Mutating a minibinder against a DUF2691 family protein

The target is a DUF2691 family protein from Bacteroidales.

Target sequence: MQNLRSIMMKNRLQFLLRKNAGKQHLEIYQEEVSKLVIGKDIKVMSLEESDMILKMISDNMLFEQSNLAWSAKQIPFQDKHILKKIISDIQLKYDDIVYMQIKNSDICGLALLDRIDMFNVSFHYEDDSSGLITFYDKSLTNMLVVDFYEEWNEYFYDIEIHGKQWSYLVL

Starting binder sequence: MRSPEEREEFLRALRENFREFLEALRELFRDFMENYGPDDFPLYRHFYWEIQLKYGLKFKRIMRRYLQ

Backbone model:
């Protein structure tokens, strides 16, 4: 009984510390999310709900990782047509929420989009350390990865799509 | 293949990517030990996989640039 209570108190304190770290970043995080989402309705999940979703993704996606179905590489940043078409193709057959993960989602929580076409494809990302943007469907078995990066003073992005439902919808 | 200078740049890029990958893993492990409980192992596993994805993408870009 004492060991369990002590462990529970330590776990609660550790979570609170991480939540406090997220709170210090939250204003900046919400600004970053707002740049990536069309409109004013910014939804950021609680850290409790976000942790639950990420744990479920971990359980689901480990079994699906080898099922990469589609990728495109080294797309010039100004050529947003490819990304726009992928978003549109997914939206046409999947009209439900998506979870969006970006830098600091681990301490601030996942962003929640009502539809994947709320993603602002005109986003210009300048921070190399946080260029990875990941979307998950409600079932947590499909994933869209968009990785923005700079090489030789030019900006590019890579796209990967994982999961059977979303991979069957792409070009 | 390209010039000796480009070969050295390729090797340097590979080493730096691997160094950054290991440092990211080390930092994740430290955060897990300090800021997470035992019931959070699936969360640690998720972030480990995300690091592998990020640096795997960077590795593929380096290979494309120098080895075609």
């Amino acid at each position: 009984m004492q060991n369990l209570r002590s462990i529970m108190m330590k776990n609660r304190l550790q979570f609170l510390l991480r939540k406090n770290a997220g709170k210090q970043h939250l204003e900046i995080y919400q600004e970053e999310v707002s740049k990536l989402v069309i409109g004013k309705d910014i939804k950021v999940m609680s850290l409790e709900e976000s942790d639950m979703i990420l744990k479920m993704i971990s359980d689901n996606m480990l079994f699906e990782q080898s099922n990469l179905a589609w990728s495109a590489k080294q797309i010039p940043f100004q050529d947003k047509h490819i990304l726009k078409k992928i978003i549109s193709d997914i939206q046409l057959k999947y009209d439900d929420i998506v979870y969006m993960q970006i830098k600091n989602s681990d301490i601030c929580g996942l962003a929640l989009l009502d539809r994947i076409d709320m993603f602002n494809v005109s986003f210009h990302y300048e921070d190399d350390s946080s260029g990875l943007i990941t979307f998950y469907d409600k079932s947590l078995t499909n994933m869209l990865v968009v990785d923005f990066y700079e090489e030789w003073n030019e900006y590019f992005y890579d796209i990967e799509i994982h999961g059977k439902q979303w991979s069957y919808l792409v070009l | 293949m390209r010039s000796p200078e480009e070969r050295e740049e390729f090797l340097r890029a590979l080493r730096e990517n691997f160094r950054e990958f290991l440092e990211a893993l080390r930092e994740l492990f430290r955060d897990f030990m300090e800021n997470y409980g035992p019931d959070d192992f699936p969360l640690y596993r998720h972030f480990y996989w995300e690091i592998q994805l990020k640096y795997g993408l960077k590795f593929k870009r380096i290979m494309r640039r120098y080895l075609q």

Every structure and binding outcome here comes from prediction, and nothing has been measured.

The first step is L57→A, in the binder's second helix, where the leucine lies against the target's D147 and E160. The variant ranks far lower than the starting design, which remains the baseline. No reliable binding pose emerges, perhaps because alanine is too short to cover this patch of the target's strands.

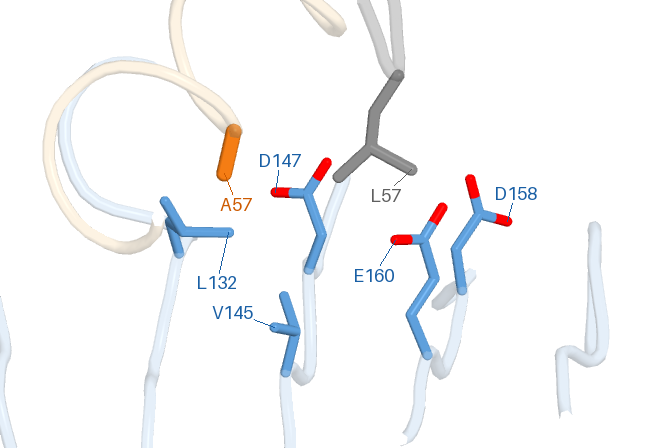
L57→A overlaid on the baseline pose near target D147 and E160, with the old side chain gray, the new one orange and target residues blue. Only one of the repeated predictions is pictured each time, with dashes for its possible hydrogen bonds; a bond that most other predictions lack is treated as absent in the text.

F47→P replaces a ring in the same helix that rests on target L54 and D106. This is predicted to diminish binding, and the binder's placement becomes uncertain. Proline removes the aromatic surface and lacks the backbone NH a helix needs, so either effect could be responsible.

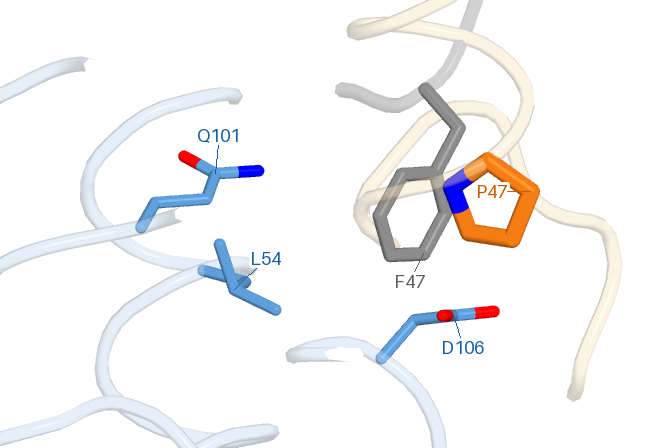
F47→P with target L54, Q101 and D106.

Next comes E34→P/L43→N. E34, in the first helix, forms a backbone hydrogen bond with target Q14, while L43, in the second, nestles against target D51, L54 and K55. The pair is far inferior by the score and yields no dependable pose. Proline may distort the helix and polar asparagine may suit the leucine's niche poorly, but their effects cannot be separated.

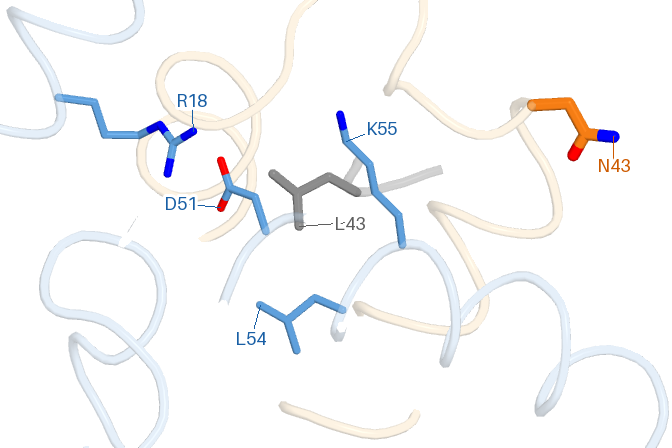
L43→N overlaid on the baseline pose near target D51, L54 and K55.

R45→K/L57→F alters two positions in the second helix. R45 hydrogen-bonds to target S58, forms a salt bridge with D59 and touches L62; L57 covers target D147 and E160. Predicted binding diminishes sharply, with no convincing arrangement of the two chains. Lysine keeps the charge but offers fewer hydrogen bonds, and phenylalanine may not fit the leucine's space.

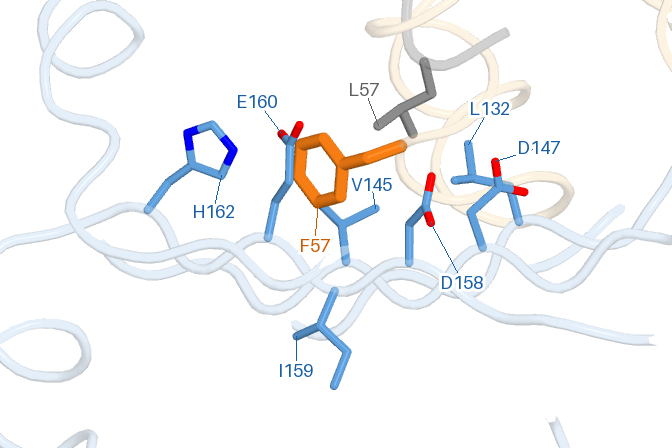
L57→F overlaid on the baseline pose near target D147 and E160.

In E9→D/R61→L, the first-helix glutamate has no consistent target contact, whereas R61, in the second helix, forms salt bridges with target D147 and D158 and leans on Y149. The result ranks much lower and cannot be placed with confidence. Losing a positive charge between two aspartates is a plausible cause, although both mutations may contribute.

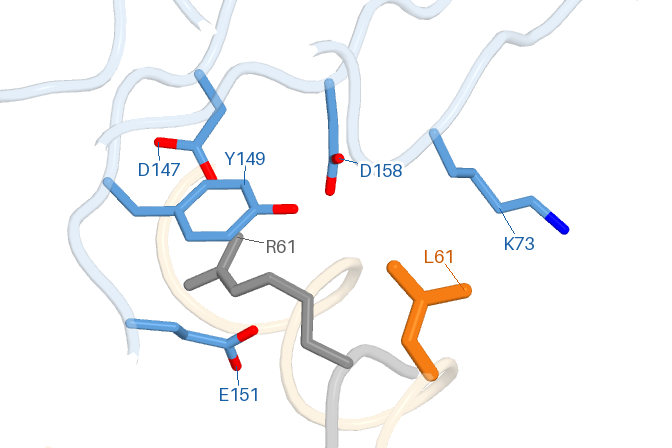
R61→L overlaid on the baseline pose near target D147, Y149 and D158.

E9→D/K54→L combines the same distant mutation with one at a second-helix lysine that only grazes target S129 and L132. This too is greatly inferior by the score, without a trustworthy pose. Such sparse original contacts do not explain the loss.

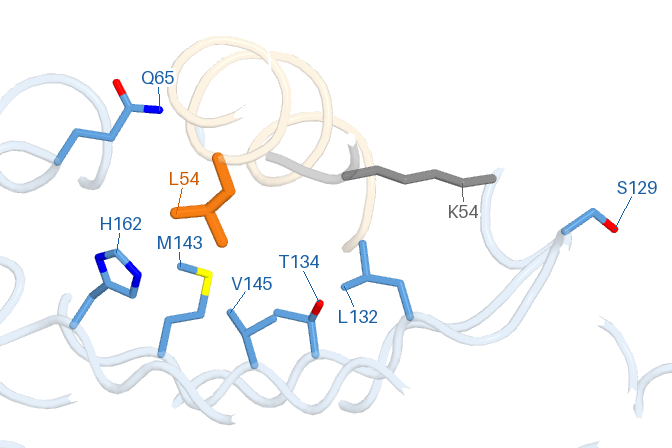
K54→L overlaid on the baseline pose near target S129 and L132.

E34→S shortens the residue that makes the backbone hydrogen bond with target Q14. It ranks lower, and the pose is unresolved. Serine has the same backbone groups, so the cause may be indirect, such as a shift in local conformation.

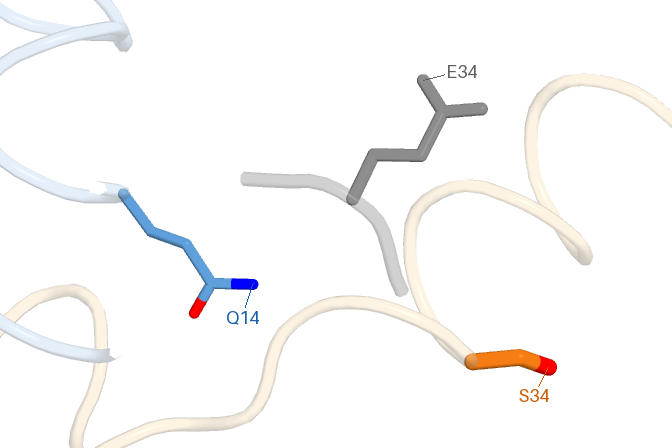
E34→S overlaid on the baseline pose beside target Q14.

The step E9→D/Y36→V again changes the noncontacting glutamate, along with a loop tyrosine that lies on target R18. It is predicted to diminish binding greatly, and no firm pose is found. Valine cannot offer arginine a flat aromatic face, but E9→D is never tested alone and may share responsibility.

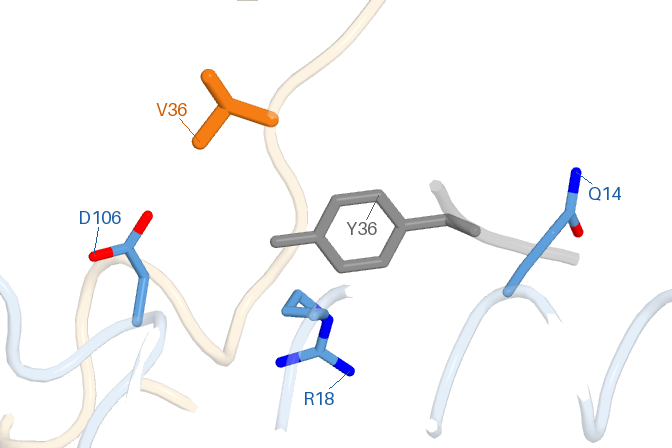
Y36→V overlaid on the baseline pose near target Q14 and R18.

H46→N changes a second-helix histidine that touches target L54 and hydrogen-bonds to Q101. The variant is inferior by the score and its position is doubtful. Asparagine can also make hydrogen bonds, but probably lacks the ring's reach and packing surface.

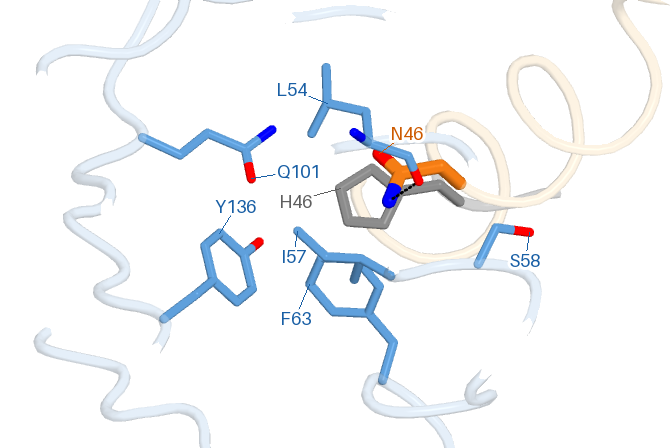
H46→N with target L54, Q101 and Y136.

L53→I rearranges a hydrophobic side chain in the second helix that contacts target V145. The mutation is predicted to boost binding and enters the baseline. Isoleucine sits against target L132 instead, and binder K54 gains contact with target S130, although binder D31 now approaches the like-charged target D106. Branching closer to the backbone may suit this hydrophobic surface better.

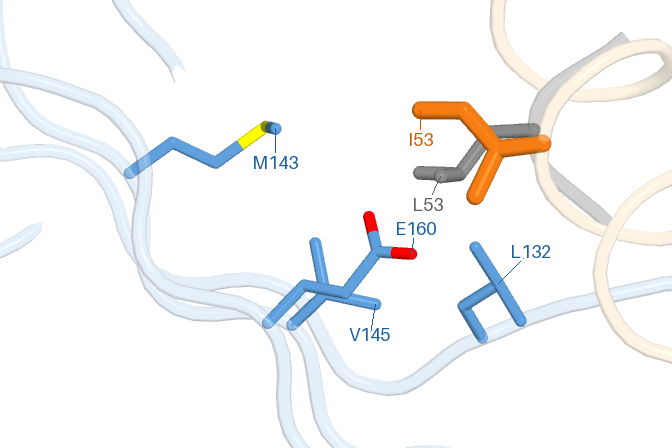
L53→I with target L132, M143 and V145.

W49→G/R65→E changes two more second-helix residues. W49 rests on target F63 and M143, and R65 forms a salt bridge with target E151 while touching W152. The pair ranks higher and is carried forward. G49 only brushes target F63, and E65 keeps the W152 contact without the salt bridge. Binder H46 now reaches target I57, binder I53 reaches target F63 and binder R64 reaches target Q74, while binder K54 leaves target S130. Removing the bulky tryptophan may let the helix settle differently, but neither mutation can be credited alone.

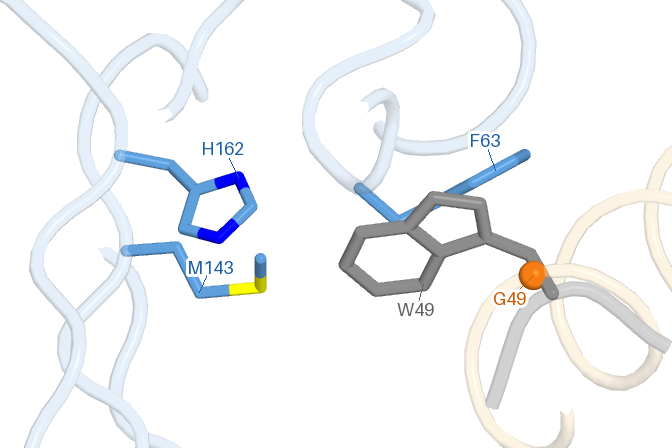
W49→G with target F63, M143 and H162.

P42→Q/H46→Y acts near the start of the second helix. P42 lies against target K55 and forms a backbone hydrogen bond with S58; H46 contacts target L54 and I57 and hydrogen-bonds to Q101 and Y136. The variant falls far below the baseline in rank, with no credible pose. Tyrosine may overfill the histidine's site, or the helix may need proline's rigid start.

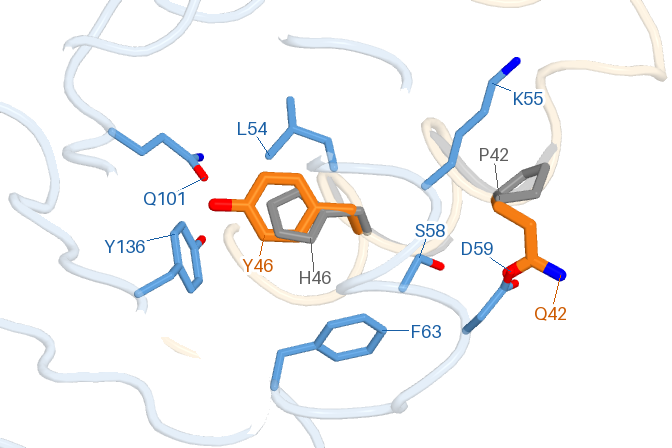
P42→Q/H46→Y overlaid on the baseline pose near target K55, S58, Q101 and Y136.

M33→S replaces a first-helix methionine that lightly touches target K10 and Q14. Predicted binding diminishes. Serine makes no lasting target contact, and binder R64 moves from target Q74 to K73. These small changes explain little, though serine's weaker preference for helices could matter.

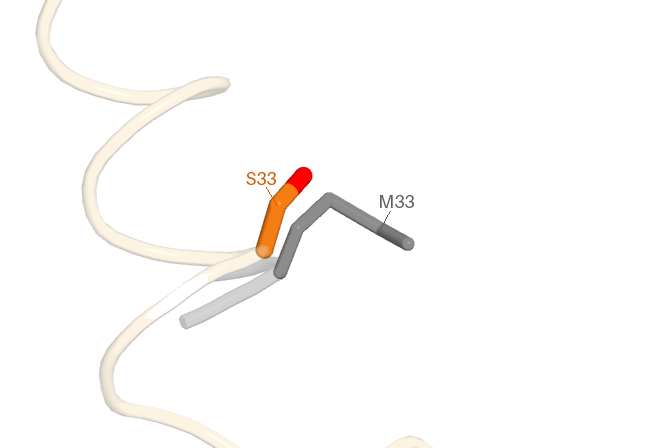
M33→S, with no target residue near enough to be drawn.

N35→Y puts a ring in the first helix, where asparagine just skims target Q14 and R18. It is markedly inferior by the score and gives no reliable pose. The asparagine's faint contacts offer no clear reason.

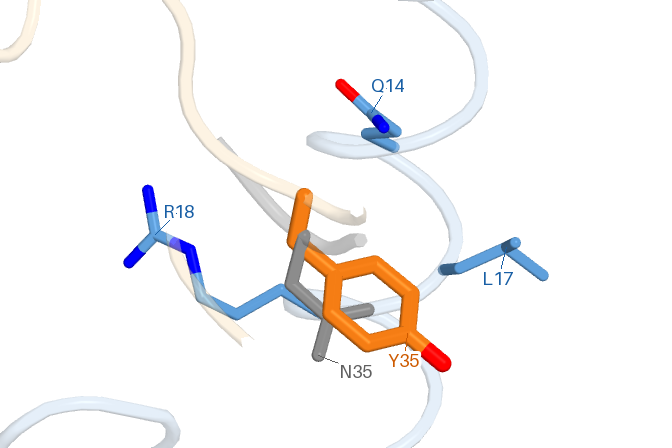
N35→Y overlaid on the baseline pose near target Q14, L17 and R18.

In P38→S/R61→D, the loop proline touches target N11, and the arginine bridges target D147 and D158 beside Y149. A large drop in binding is predicted, and the complex is poorly defined. Aspartate would be expected to repel both target acids, while serine may also loosen the loop.

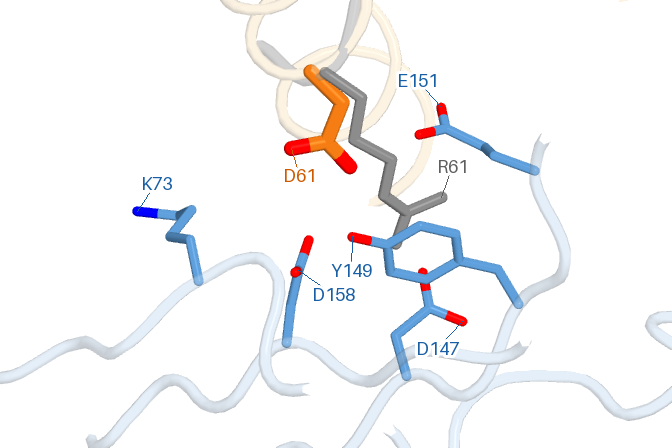
R61→D overlaid on the baseline pose near target D147, Y149 and D158.

E34→D/I53→L shortens the glutamate at the backbone hydrogen bond with target Q14 and restores leucine where isoleucine contacts target F63 and L132. The combination ranks much lower and has no secure placement. This agrees with the earlier preference for isoleucine, but aspartate, a poor helix former, may contribute as well.

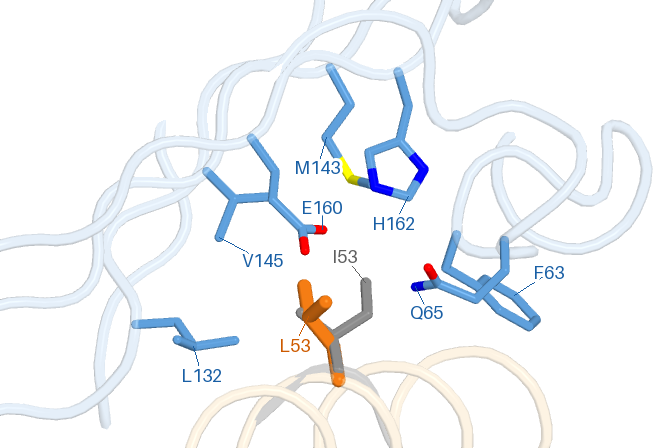
I53→L overlaid on the baseline pose near target F63 and L132.

P38→T/L43→R replaces the proline on target N11 and the leucine among target D51, L54 and K55. It proves far inferior by the score, again lacking a dependable pose. Arginine could pair with D51, but may be too long and polar beside L54 and K55. The loop mutation's share is unknown.

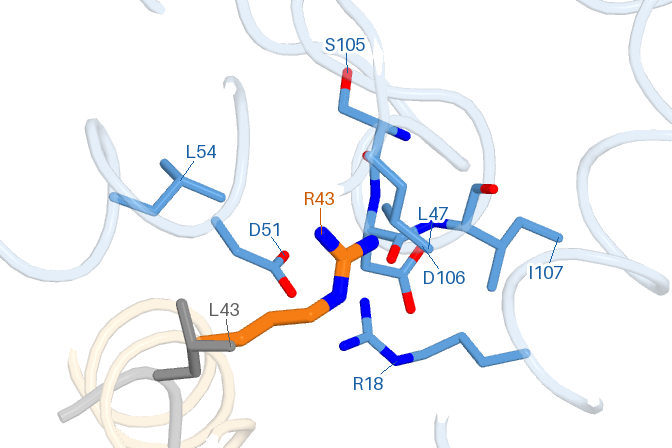
L43→R overlaid on the baseline pose near target R18, D51 and L54.

E34→K/N35→Y changes adjacent first-helix residues, one with a backbone hydrogen bond to target Q14 and the other scarcely touching Q14 and R18. Together they are predicted to boost binding, and both join the baseline. K34 only grazes target Q14 and L17, but Y35 lies across target L17, R18 and A21 and forms a backbone hydrogen bond with R18. Binder Y36 gains a backbone hydrogen bond with target Q14, binder K54 bonds to the backbone of target D128, and binder R64 shifts from target Q74 to K73.

Because N35→Y alone ranks far lower on the same baseline, the tyrosine's benefit appears to depend on K34. The lysine may let this segment adopt a position that accommodates the ring, though E34→K is not tested by itself.

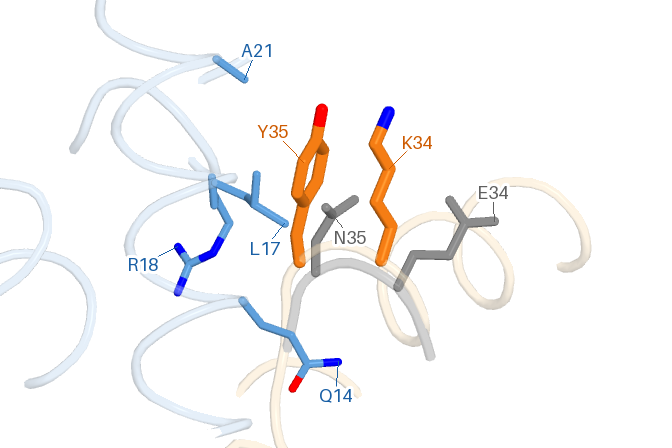
E34→K/N35→Y with target Q14, L17, R18 and A21.

R61→Q neutralizes the arginine that pairs with target D147 and D158 and rests on Y149. The variant ranks far lower, with no convincing pose, and is discarded. Glutamine is polar but cannot form salt bridges. This single mutation suggests that arginine's charge and reach matter here, consistent with the leucine and aspartate variants.

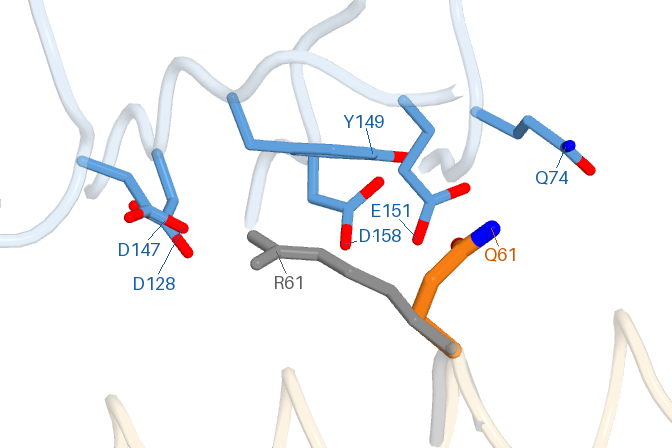
R61→Q overlaid on the baseline pose near target D147, Y149 and D158.

The best design carries E34→K/N35→Y/W49→G/L53→I/R65→E. It ranks far higher than the start, and its interface is predicted with confidence.

Final binder sequence: MRSPEEREEFLRALRENFREFLEALRELFRDFMKYYGPDDFPLYRHFYGEIQIKYGLKFKRIMREYLQ

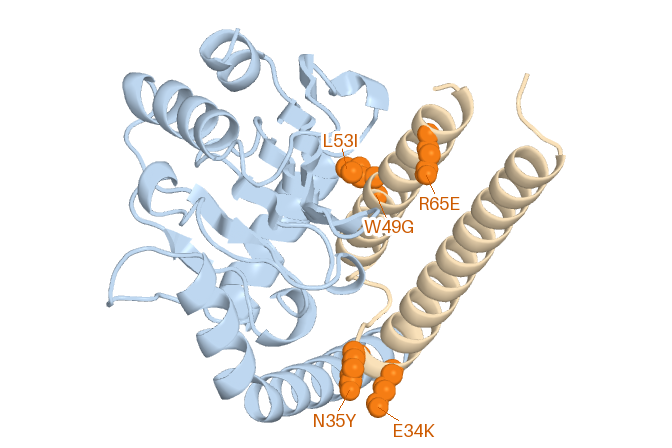
The final complex, with the target pale blue, the binder pale orange and the mutated side chains as orange spheres.

Against this target, the predictions favor a binder helix that combines fitted hydrophobic side chains with positive charges facing the target's acids. Single mutations support arginine at binder position 61 for target D147 and D158, leucine at 57 beside target D147 and E160, and isoleucine at 53, which ends up on target F63 and L132. They also support histidine at 46 for target Q101 and Y136 and, over proline at least, phenylalanine at 47 on target L54.

Binder P42 and L43 by target K55, and binder R45 by target D59, appear worth keeping, although they are changed only in pairs. In the final model, binder D40, K58, K60 and R64 add salt bridges to target K55, D128, E160 and D158, respectively. Around target Q14 to A21, the favored binder residues are M33, K34 together with Y35, and the aromatic Y36. Tryptophan at binder position 49 and arginine at 65 are dispensable when replaced together.

The predictions argue against removing the charge at binder position 61, shrinking the side chains at 33, 46 or 57, placing proline at 47, or introducing Y35 while E34 remains.